# A nanobody interface on a DUF4154 domain-containing protein

The binder, a 126-residue nanobody (VHH), covered two neighbouring patches on a DUF4154 domain-containing protein from Caulobacteraceae. One was a short helical stretch near the C-terminus, rich in alanine and methionine. The other lay between an arginine-bearing helix near the N-terminus and a loop leading into a strand.

Target sequence: MLAGFSPVQAGDGAREIQVATRTLSFLDGGPTGKVVFAIVFDPSKPASVAEKDQVMAALGSGMAASGVTVVGKPVDISALSSAGDAGALYLTRGVNYAAAGAYAKSKKMLSISSDMACVQSGACVMSVAATPKVEIVVNSATAAAIGARFKAAFKMMIREI

Starting binder sequence: QVQLQESGGGLVAAGGSLRLSCAASGNTSSIRVMGWYRQAPGKERELVASITRNGGTKYADSVKGRFTISRDNAKNTVYLAMASLKPEDTAVYYCAAHVDVPEKTRNSVRFLEIYWGQGTQVTVSS

Predicted complex (target, then binder):
């Protein structure tokens, strides 16, 4: 019986990126000021493109939270090196999570998705949901692989796997 | 705005028990998670136990089987029953609450902010 699980609705990206932006304040040694998120999308996947568009619209000229301003940069999954010096990858639904995750690990970059499959596979450091309520899942092994440590206060608001 | 008041700390012999209380006041309807952290001298503050509005609990491995968190929703109060106390449990214990705070934007999402109590000392003598 799955009565204890609400279906996680696919977010439109706008609320999930707000959650992702807010989590940066919980990184030990995390960024202050302007941070670029590479919004990774697959142009062959309509859901991925739609999430990328919605995330970019939500970020606008910059989304401010807790001393950080996040600016989005769309990055085609086929050209991950164009992420450049981005502070994090945001992986839209349907991209090749394994490929993007391997890239993020090689660059010691935070990787975030709205899709729980990403964090469950270990390709993402975290996955976030905003609907029906805020949920944040962190893969501890993936966080360790990129040297990410989180402040203790974060522990009460996340699930670690 | 949420205010948190701890009580119940003190000195206790190893093997003994204590019960901590944390009463929340102010905008308590916005609280989603309450819990207890502790900080021993020279150490980082660590999560001990938490409880959600719906009763879901989480415990640090070091306290499982010995500590129990519970809540009284009518009083907006959480309790930490600590049994089989060890000298290693000596610390300042802080109540914490994560509350939903609305973002002041068009596409806002409610996000959790954290409020802290002042702390209550627990000392376990050997």
């Amino acid at each position: 019986m799955l009565a204890g699980f609400s279906p996680v609705q696919a977010g439109d990206g706008a609320r999930e990126i707000q959650v992702a932006t807010r989590t940066l304040s919980f990184l030990d040694g995390g960024p202050t000021g302007k941070v670029v998120f590479a919004i990774v999308f697959d142009p062959s996947k309509p859901a991925s493109v739609a999430e990328k568009d919605q995330v970019m619209a939500a970020l606008g000229s910059g989304m401010a939270a807790s001393g950080v301003t996040v600016v989005g940069k769309p990055v085609d999954i086929s050209a991950l090196s164009s992420a450049g010096d981005a502070g994090a990858l945001y992986l839209t639904r349907g991209v090749n999570y394994a490929a993007a995750g391997a890239y993020a690990k090689s660059k010691k970059m935070l990787s975030i998705s709205s899709d729980m499959a990403c964090v469950q596979s270990g390709a993402c450091v975290m996955s976030v949901a905003a609907t029906p309520k805020v949920e944040i899942v962190v893969n501890s092994a993936t966080a360790a692989a990129i040297g990410a440590r989180f402040k203790a206060a974060f522990k009460m608001m996340i699930r670690e796997i | 705005q949420v205010q948190l008041q701890e009580s119940g700390g003190g000195l206790v012999a190893a093997g003994g028990s204590l019960r901590l209380s944390c009463a929340a006041s102010g905008n308590t309807s916005s609280i989603r998670v309450m819990g207890w952290y502790r900080q021993a001298p020279g150490k980082e503050r660590e999560l001990v136990a938490s409880i959600t509005r719906n009763g879901g609990t989480k415990y640090a491995d070091s306290v499982k089987g010995r500590f129990t968190i519970s809540r009284d929703n009518a009083k907006n109060t959480v309790y930490l029953a600590m049994a089989s106390l060890k000298p290693e449990d000596t610390a300042v214990y802080y109540c914490a609450a994560h509350v939903d705070v609305p973002e002041k934007t068009r596409n806002s999402v409610r996000f959790l902010e954290i409020y802290w109590g002042q702390g209550t000392q627990v000392t376990v003598s050997s």

Residues are numbered sequentially along each chain, without an antibody numbering scheme. At the start, binder Val33, Tyr37, Leu47, Ser50 and His98 surrounded target Met156, while binder His98 and Leu112 lay against target Met157. On the second patch, CDR3 placed Val109 against target Arg15, and Phe111 against target Val19, Arg22 and Val134.

All structures, and all verdicts on whether binding rose, fell or held steady, were computed rather than measured. Each mutant was made from the working design, meaning the best one so far, and compared with it.

## CDR2 and the CDR3 contact at position 111

Lys58Ala, in CDR2, gave a large predicted loss. The binder's lysine had hydrogen-bonded to the backbone of target Lys155 and Ile158, at the end of the short helical stretch. Alanine has no side-chain donor, so losing those bonds was the likely cause, although the mutant could not be placed reliably on the target.

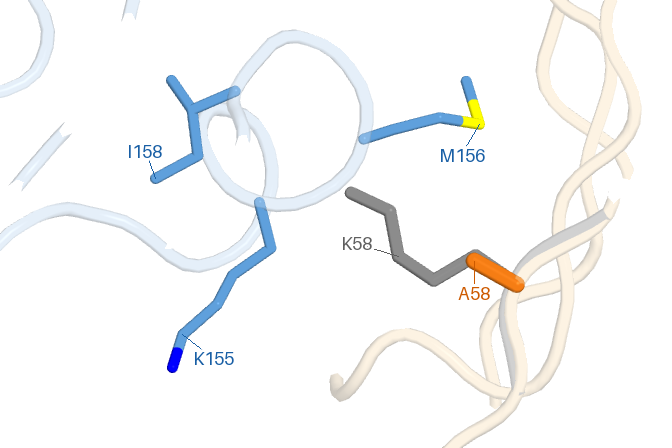
Lys58Ala beside target Lys155, Met156 and Ile158, with the old side chain in gray, the new one in orange and target residues in blue. Throughout, dashed lines are the polar contacts of just the one model drawn; a bond that most other predictions lack is treated as absent in the text.

Asn107Pro with Phe111Arg made a much poorer predicted binder. Binder Asn107 had only grazed target Arg15, whereas Phe111 had rested on target Val19, Arg22 and Val134. No dependable complex emerged. A positive charge would plausibly sit badly between valines and another arginine, but the proline could also have distorted CDR3.

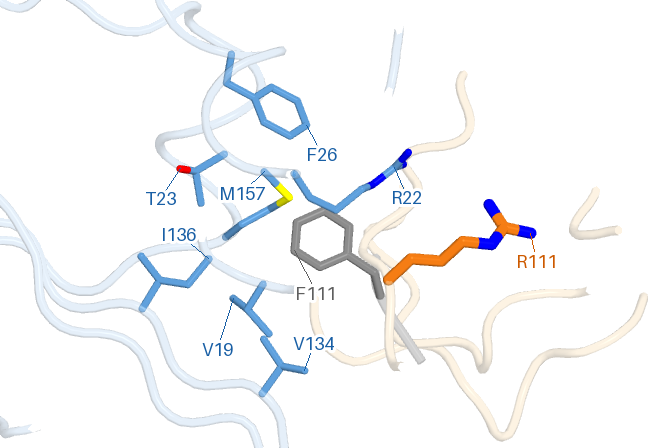
Phe111Arg among target Val19, Arg22, Phe26 and Val134.

Gly35Leu and Phe111Trp together were predicted to be highly damaging, and left the binding geometry uncertain. Both added bulk, one where CDR1 brushed target Met156 and the other where the phenyl ring already met target Val19 and Val134. Crowding at either site could have been responsible.

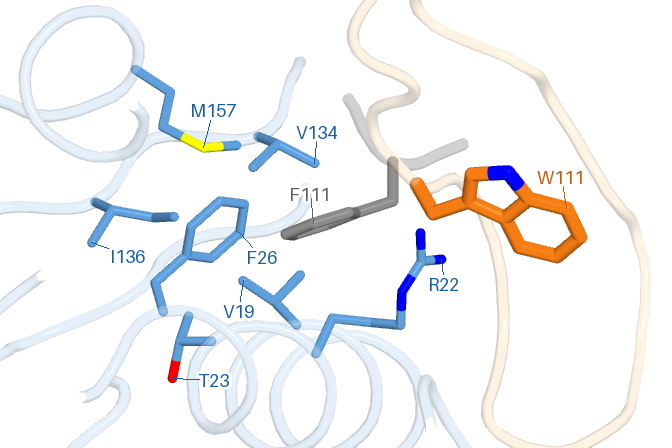
Phe111Trp with target Val19, Arg22, Val134 and Ile136.

The CDR3 edits Ala97Leu, Glu103Arg, Ser108Lys and Phe111Tyr brought a large predicted loss. Binder Ala97 had lightly touched target Met156, Ser108 had skimmed target Arg15 and Gln18, and Glu103 had lacked a steady partner. Without a trustworthy model of the mutant, several explanations stayed open: bulk near the methionine, positive charge near the target's arginines, or a hydroxyl in a largely nonpolar site.

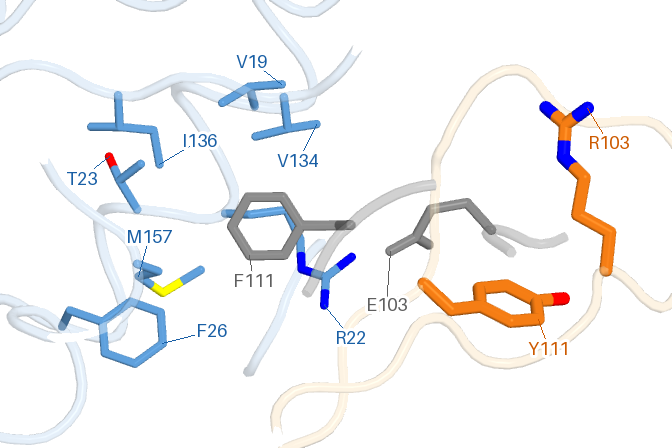
Phe111Tyr and Glu103Arg, shown with target Val19, Arg22, Phe26 and Val134.

Phe111Ile alone produced a predicted gain and entered the working design. The isoleucine kept the packing against target Val19 and Arg22 and gave up that against Val134, while its backbone gained a hydrogen bond to Arg22. The binder also shifted, bringing its residues 107 to 109 alongside target Ala64. A smaller, branched hydrophobic side chain may have let the loop settle in a way the ring had not allowed.

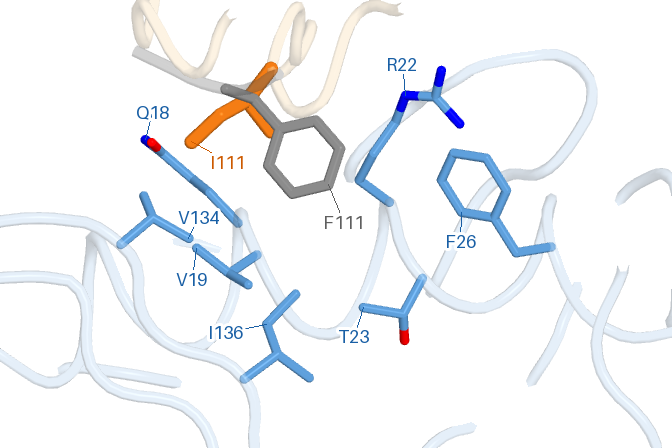
Phe111Ile near target Gln18, Val19, Arg22 and Val134.

## The rim of the methionine patch and the middle of CDR3

A much poorer predicted binder resulted from Arg32Lys, Ser50Pro, Asp100Glu and Lys104Arg. Binder Arg32 had hydrogen-bonded to the backbone of target Val134, and Asp100 had leaned on the same valine. Binder Ser50 had made marginal contact with target Met156, and Lys104 had made no lasting contact. The new contacts could not be established. Proline, which disrupts strand hydrogen bonding, was a reasonable suspect, though the other edits altered side-chain reach even as they conserved charge.

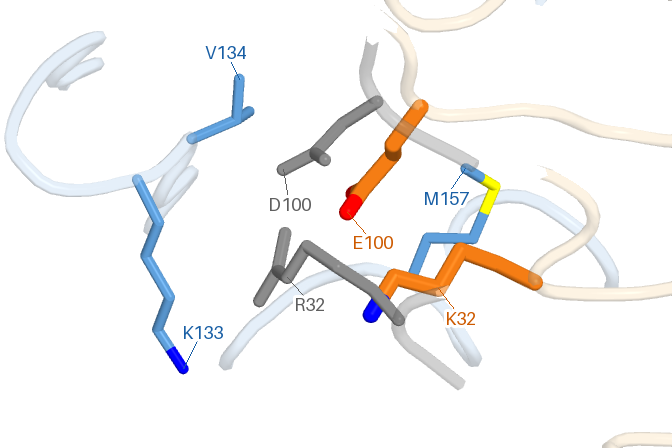
Asp100Glu and Arg32Lys with target Lys133, Val134 and Met157.

Asn107Gly was predicted to be tolerated, with no advantage, and was not kept. A main-chain hydrogen bond between this binder residue and target Ala64 faded to a glancing contact, suggesting that the bond had contributed little.

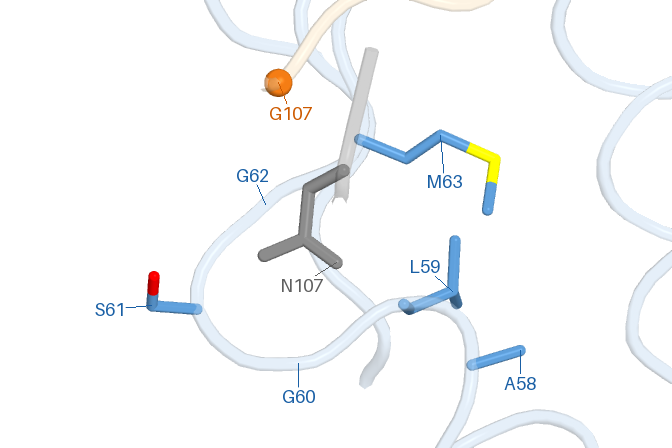
Asn107Gly beside the target segment from Ala58 to Met63.

Pairing Ala97Leu with Val109Gly led to a large predicted loss. Binder Val109 had packed against target Gln18 and Met63 and shared a main-chain hydrogen bond with Ala64, while binder Ala97 had just reached target Met156. The mutant had no reliable bound arrangement. Either lost packing or added bulk could have mattered, though Ala97Leu had now appeared in two heavily penalized mutants.

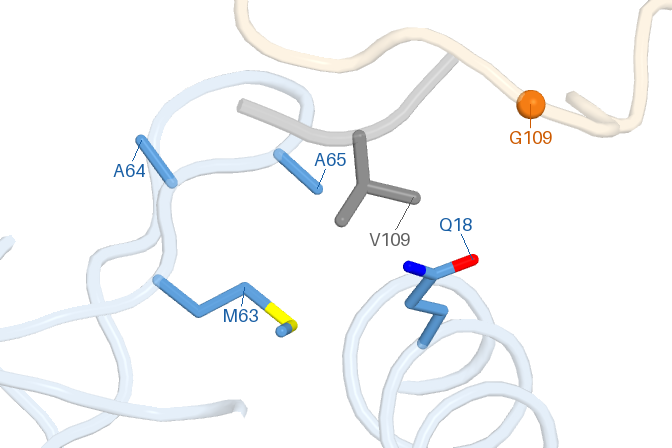
Val109Gly with target Gln18, Met63, Ala64 and Ala65.

Lys58Asp was predicted to be severely damaging, and no credible complex was obtained. Aspartate cannot donate the hydrogen bonds that lysine had made to the backbone of target Lys155 and Ile158, and its negative charge is a poor match for carbonyl oxygens. Together with the alanine result, this pointed to a need for a long, positively charged donor.

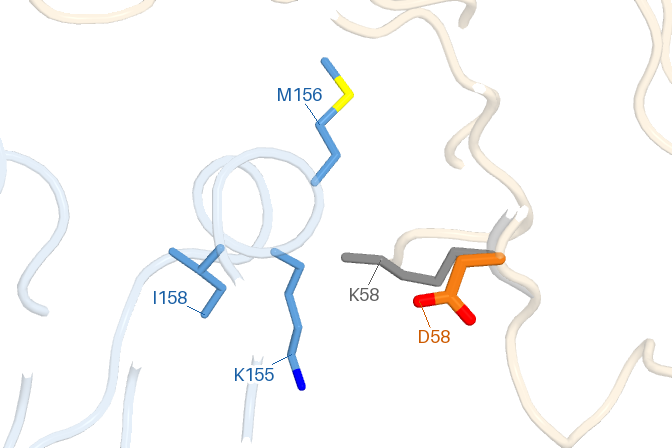
Lys58Asp next to target Lys155, Met156 and Ile158.

Val33Thr with Val109Gly made a better predicted binder, and both edits were carried forward. In CDR1, threonine packed against target Met156 as the similarly shaped valine had. Binder Gly109 gave up the valine's packing and main-chain bond, and merely brushed target Arg22 and Ala64. Elsewhere, binder Arg32 gained a salt bridge with target Glu135, and binder Ser50 closed onto target Met156. Those indirect changes may have explained the gain, which could not be assigned to either edit. Since glycine was acceptable here, Ala97Leu became the likelier cause of the earlier pair's loss.

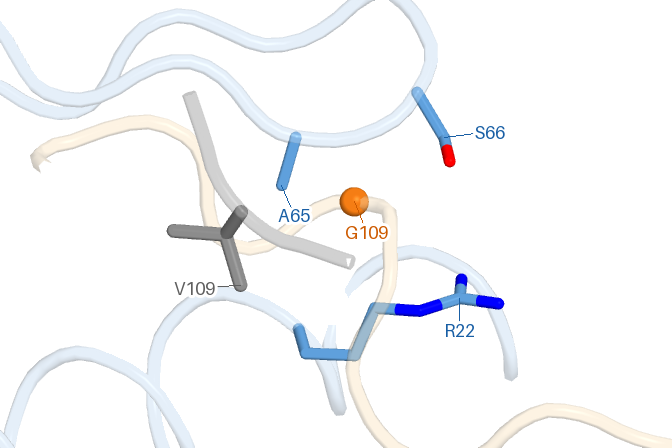
Val109Gly with target Arg22, Ala65 and Ser66.

Ser108Asp left predicted binding about the same and was not adopted. The serine had packed against target Gln18 and hydrogen-bonded to the backbone of Ala64, whereas the aspartate found no stable partner. Binder Asp100 also lost its packing against target Val134. In possible compensation, binder Glu103 came to rest on target Arg15 and formed a salt bridge with it.

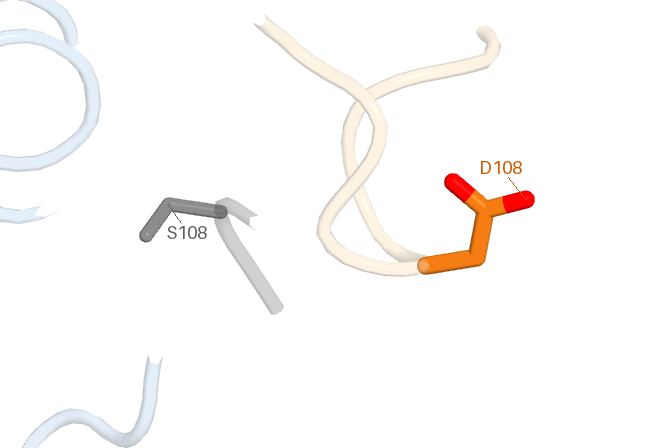
Ser108Asp, with no target residue near enough to be drawn.

## CDR3 across both patches

His98Val, Asp100Gln, Glu103Ile and Ser108Pro together gave a large predicted gain, and all four joined the working design. Binder His98 had by then been packing only against target Met157, while valine reached both Met156 and Met157. Binder Gln100 preserved the aspartate's packing and hydrogen bond to the backbone of target Val134. Binder Ile103 lay against target Gln18, which the glutamate had scarcely reached. Binder Pro108 exchanged the serine's contacts with target Gln18 and Ala64 for a hydrogen bond from its backbone to target Arg15.

The surrounding contacts changed too. Binder Thr105 and the backbone of Asn107 hydrogen-bonded to target Gln18, and Asn107 met target Ala58. Binder Glu44 lost a salt bridge with target Arg149, and binder Ile111 lost its packing against target Gln18 and its backbone bond to Arg22. Better nonpolar cover for the methionines, the removal of two acidic groups and a stiffer loop could all have helped, but none of the edits was tested alone.

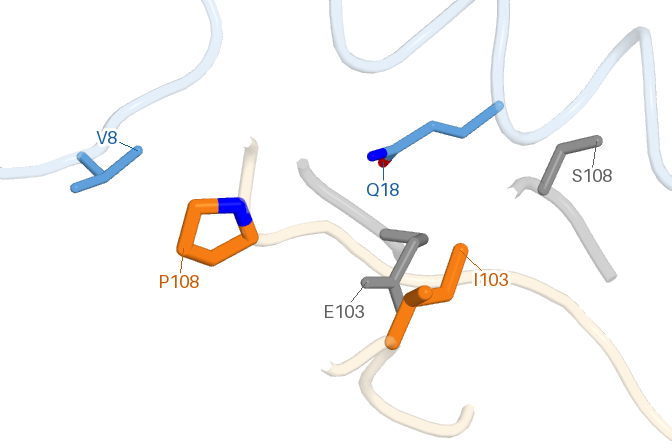
Ser108Pro and Glu103Ile with target Val8 and Gln18.

## Around target Met156 and Met157

Gly35Pro made a far poorer predicted binder. The glycine had only grazed target Met156, and the mutant could not be positioned with confidence, so contacts did not explain the result. Proline may have disturbed the binder's strand or, as leucine might have done, taken up room needed by the methionine.

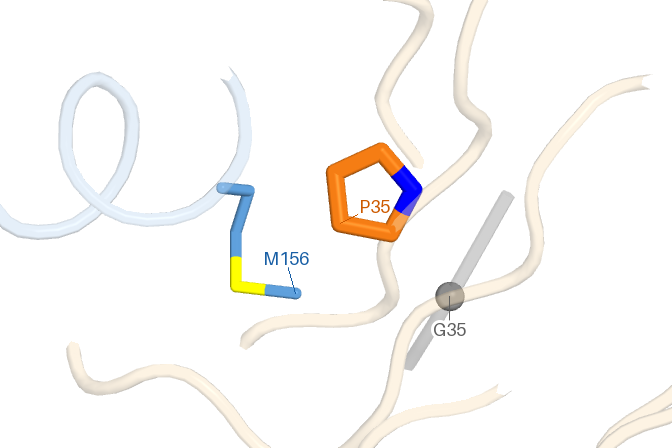
Gly35Pro beside target Met156.

Glu113Ile was predicted to be neutral, so the working design kept its glutamate. The edit replaced a salt bridge from CDR3 to target Arg22 with a faint contact on target Met157. The ion pair apparently added little, as often happens when water competes for charged groups.

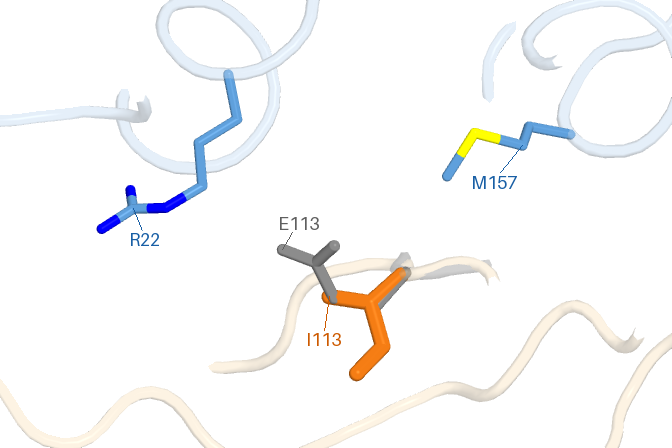
Glu113Ile with target Arg22 and Met157.

With Lys58Arg, predicted binding was essentially unchanged, and lysine stayed. Arginine kept the hydrogen bond to the backbone of target Lys155 but lost the one to Ile158. It added packing against target Lys155 and a salt bridge with Glu160, while bringing its own positive charge close to that of Lys155. These effects seemed to cancel, and the result fitted a preference for a long, basic side chain.

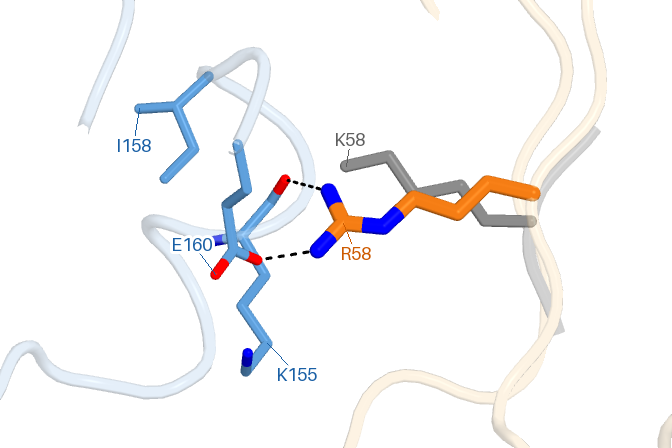
Lys58Arg among target Lys155, Ile158 and Glu160.

## CDR3 beside target Arg15 and Gln18

Gly109Val, which restored the starting residue, gave neither a predicted gain nor a loss and was set aside. Valine packed against target Arg15 and Gln18, which glycine had only skimmed. Binder Thr105 gained packing against target Gln18, binder Asn107 moved from target Ala58 to Ala14, and binder Glu113 lost its salt bridge with target Arg22. In this setting, the loop appeared to accommodate either residue.

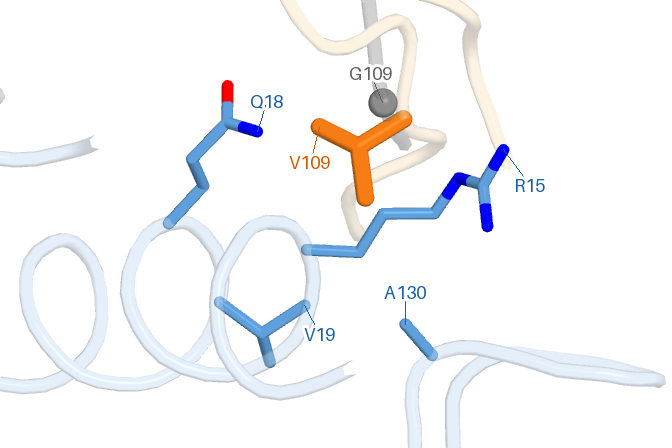
Gly109Val near target Arg15, Gln18, Val19 and Ala130.

Asn107Thr with Pro108Gly was predicted to be tolerated, and the working design remained as it was. Binder Gly108 lost the proline's backbone hydrogen bond to target Arg15, but the backbone of Thr107 took it over. The threonine also hydrogen-bonded to target Gln18, although the asparagine's packing against target Ala58 disappeared. This exchange suggested that the proline was not essential.

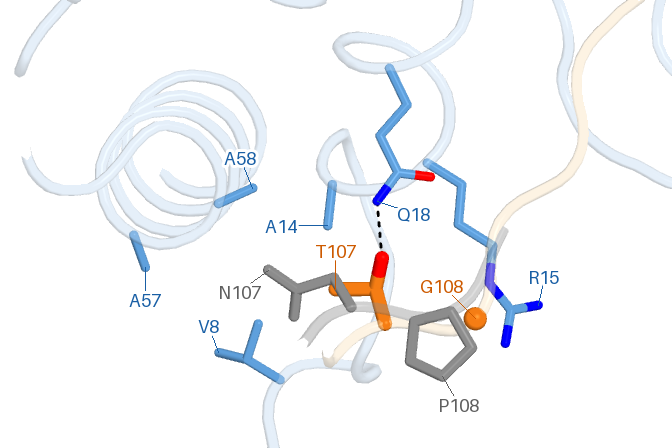
Asn107Thr and Pro108Gly with target Ala14, Arg15, Gln18 and Ala58.

## The interface as a whole

The best design overall carried Val33Thr, His98Val, Asp100Gln, Glu103Ile, Ser108Pro, Val109Gly and Phe111Ile. It was a far better predicted binder than the starting nanobody, and its interface was modelled with confidence.

Final binder sequence: QVQLQESGGGLVAAGGSLRLSCAASGNTSSIRTMGWYRQAPGKERELVASITRNGGTKYADSVKGRFTISRDNAKNTVYLAMASLKPEDTAVYYCAAVVQVPIKTRNPGRILEIYWGQGTQVTVSS

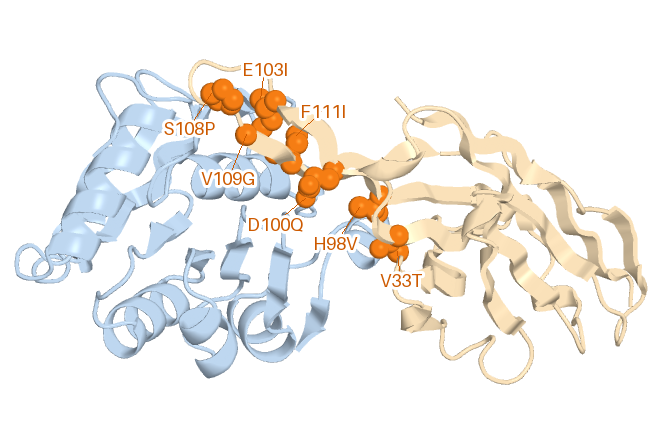
The final complex, with the target in pale blue, the binder in pale orange and side chains that differ from the start as orange spheres.

The predictions favored a close, mostly nonpolar enclosure of target Met156 and Met157, built from binder Thr33, Tyr37, Leu47, Ser50, Ala96, Val98, Leu112 and Ile114. Around it, binder Arg32, Tyr37, Lys58, Gln100 and Arg110 hydrogen-bonded to the target's backbone. Of these donors, only position 58 was tested alone, and it called for lysine or arginine. On the target's N-terminal helix, the clearest preference was for a compact hydrophobic residue, isoleucine, at binder position 111. Binder Val98, Gln100, Ile103 and Pro108 were favored as a group, while positions 107 to 109 and 113 accepted some variety.

The predictions argued against alanine or aspartate at binder position 58 and proline at 35. With less certainty, because these edits came in combinations, they also disfavored leucine at 35 or 97, proline at 50, and arginine, tyrosine or tryptophan at 111.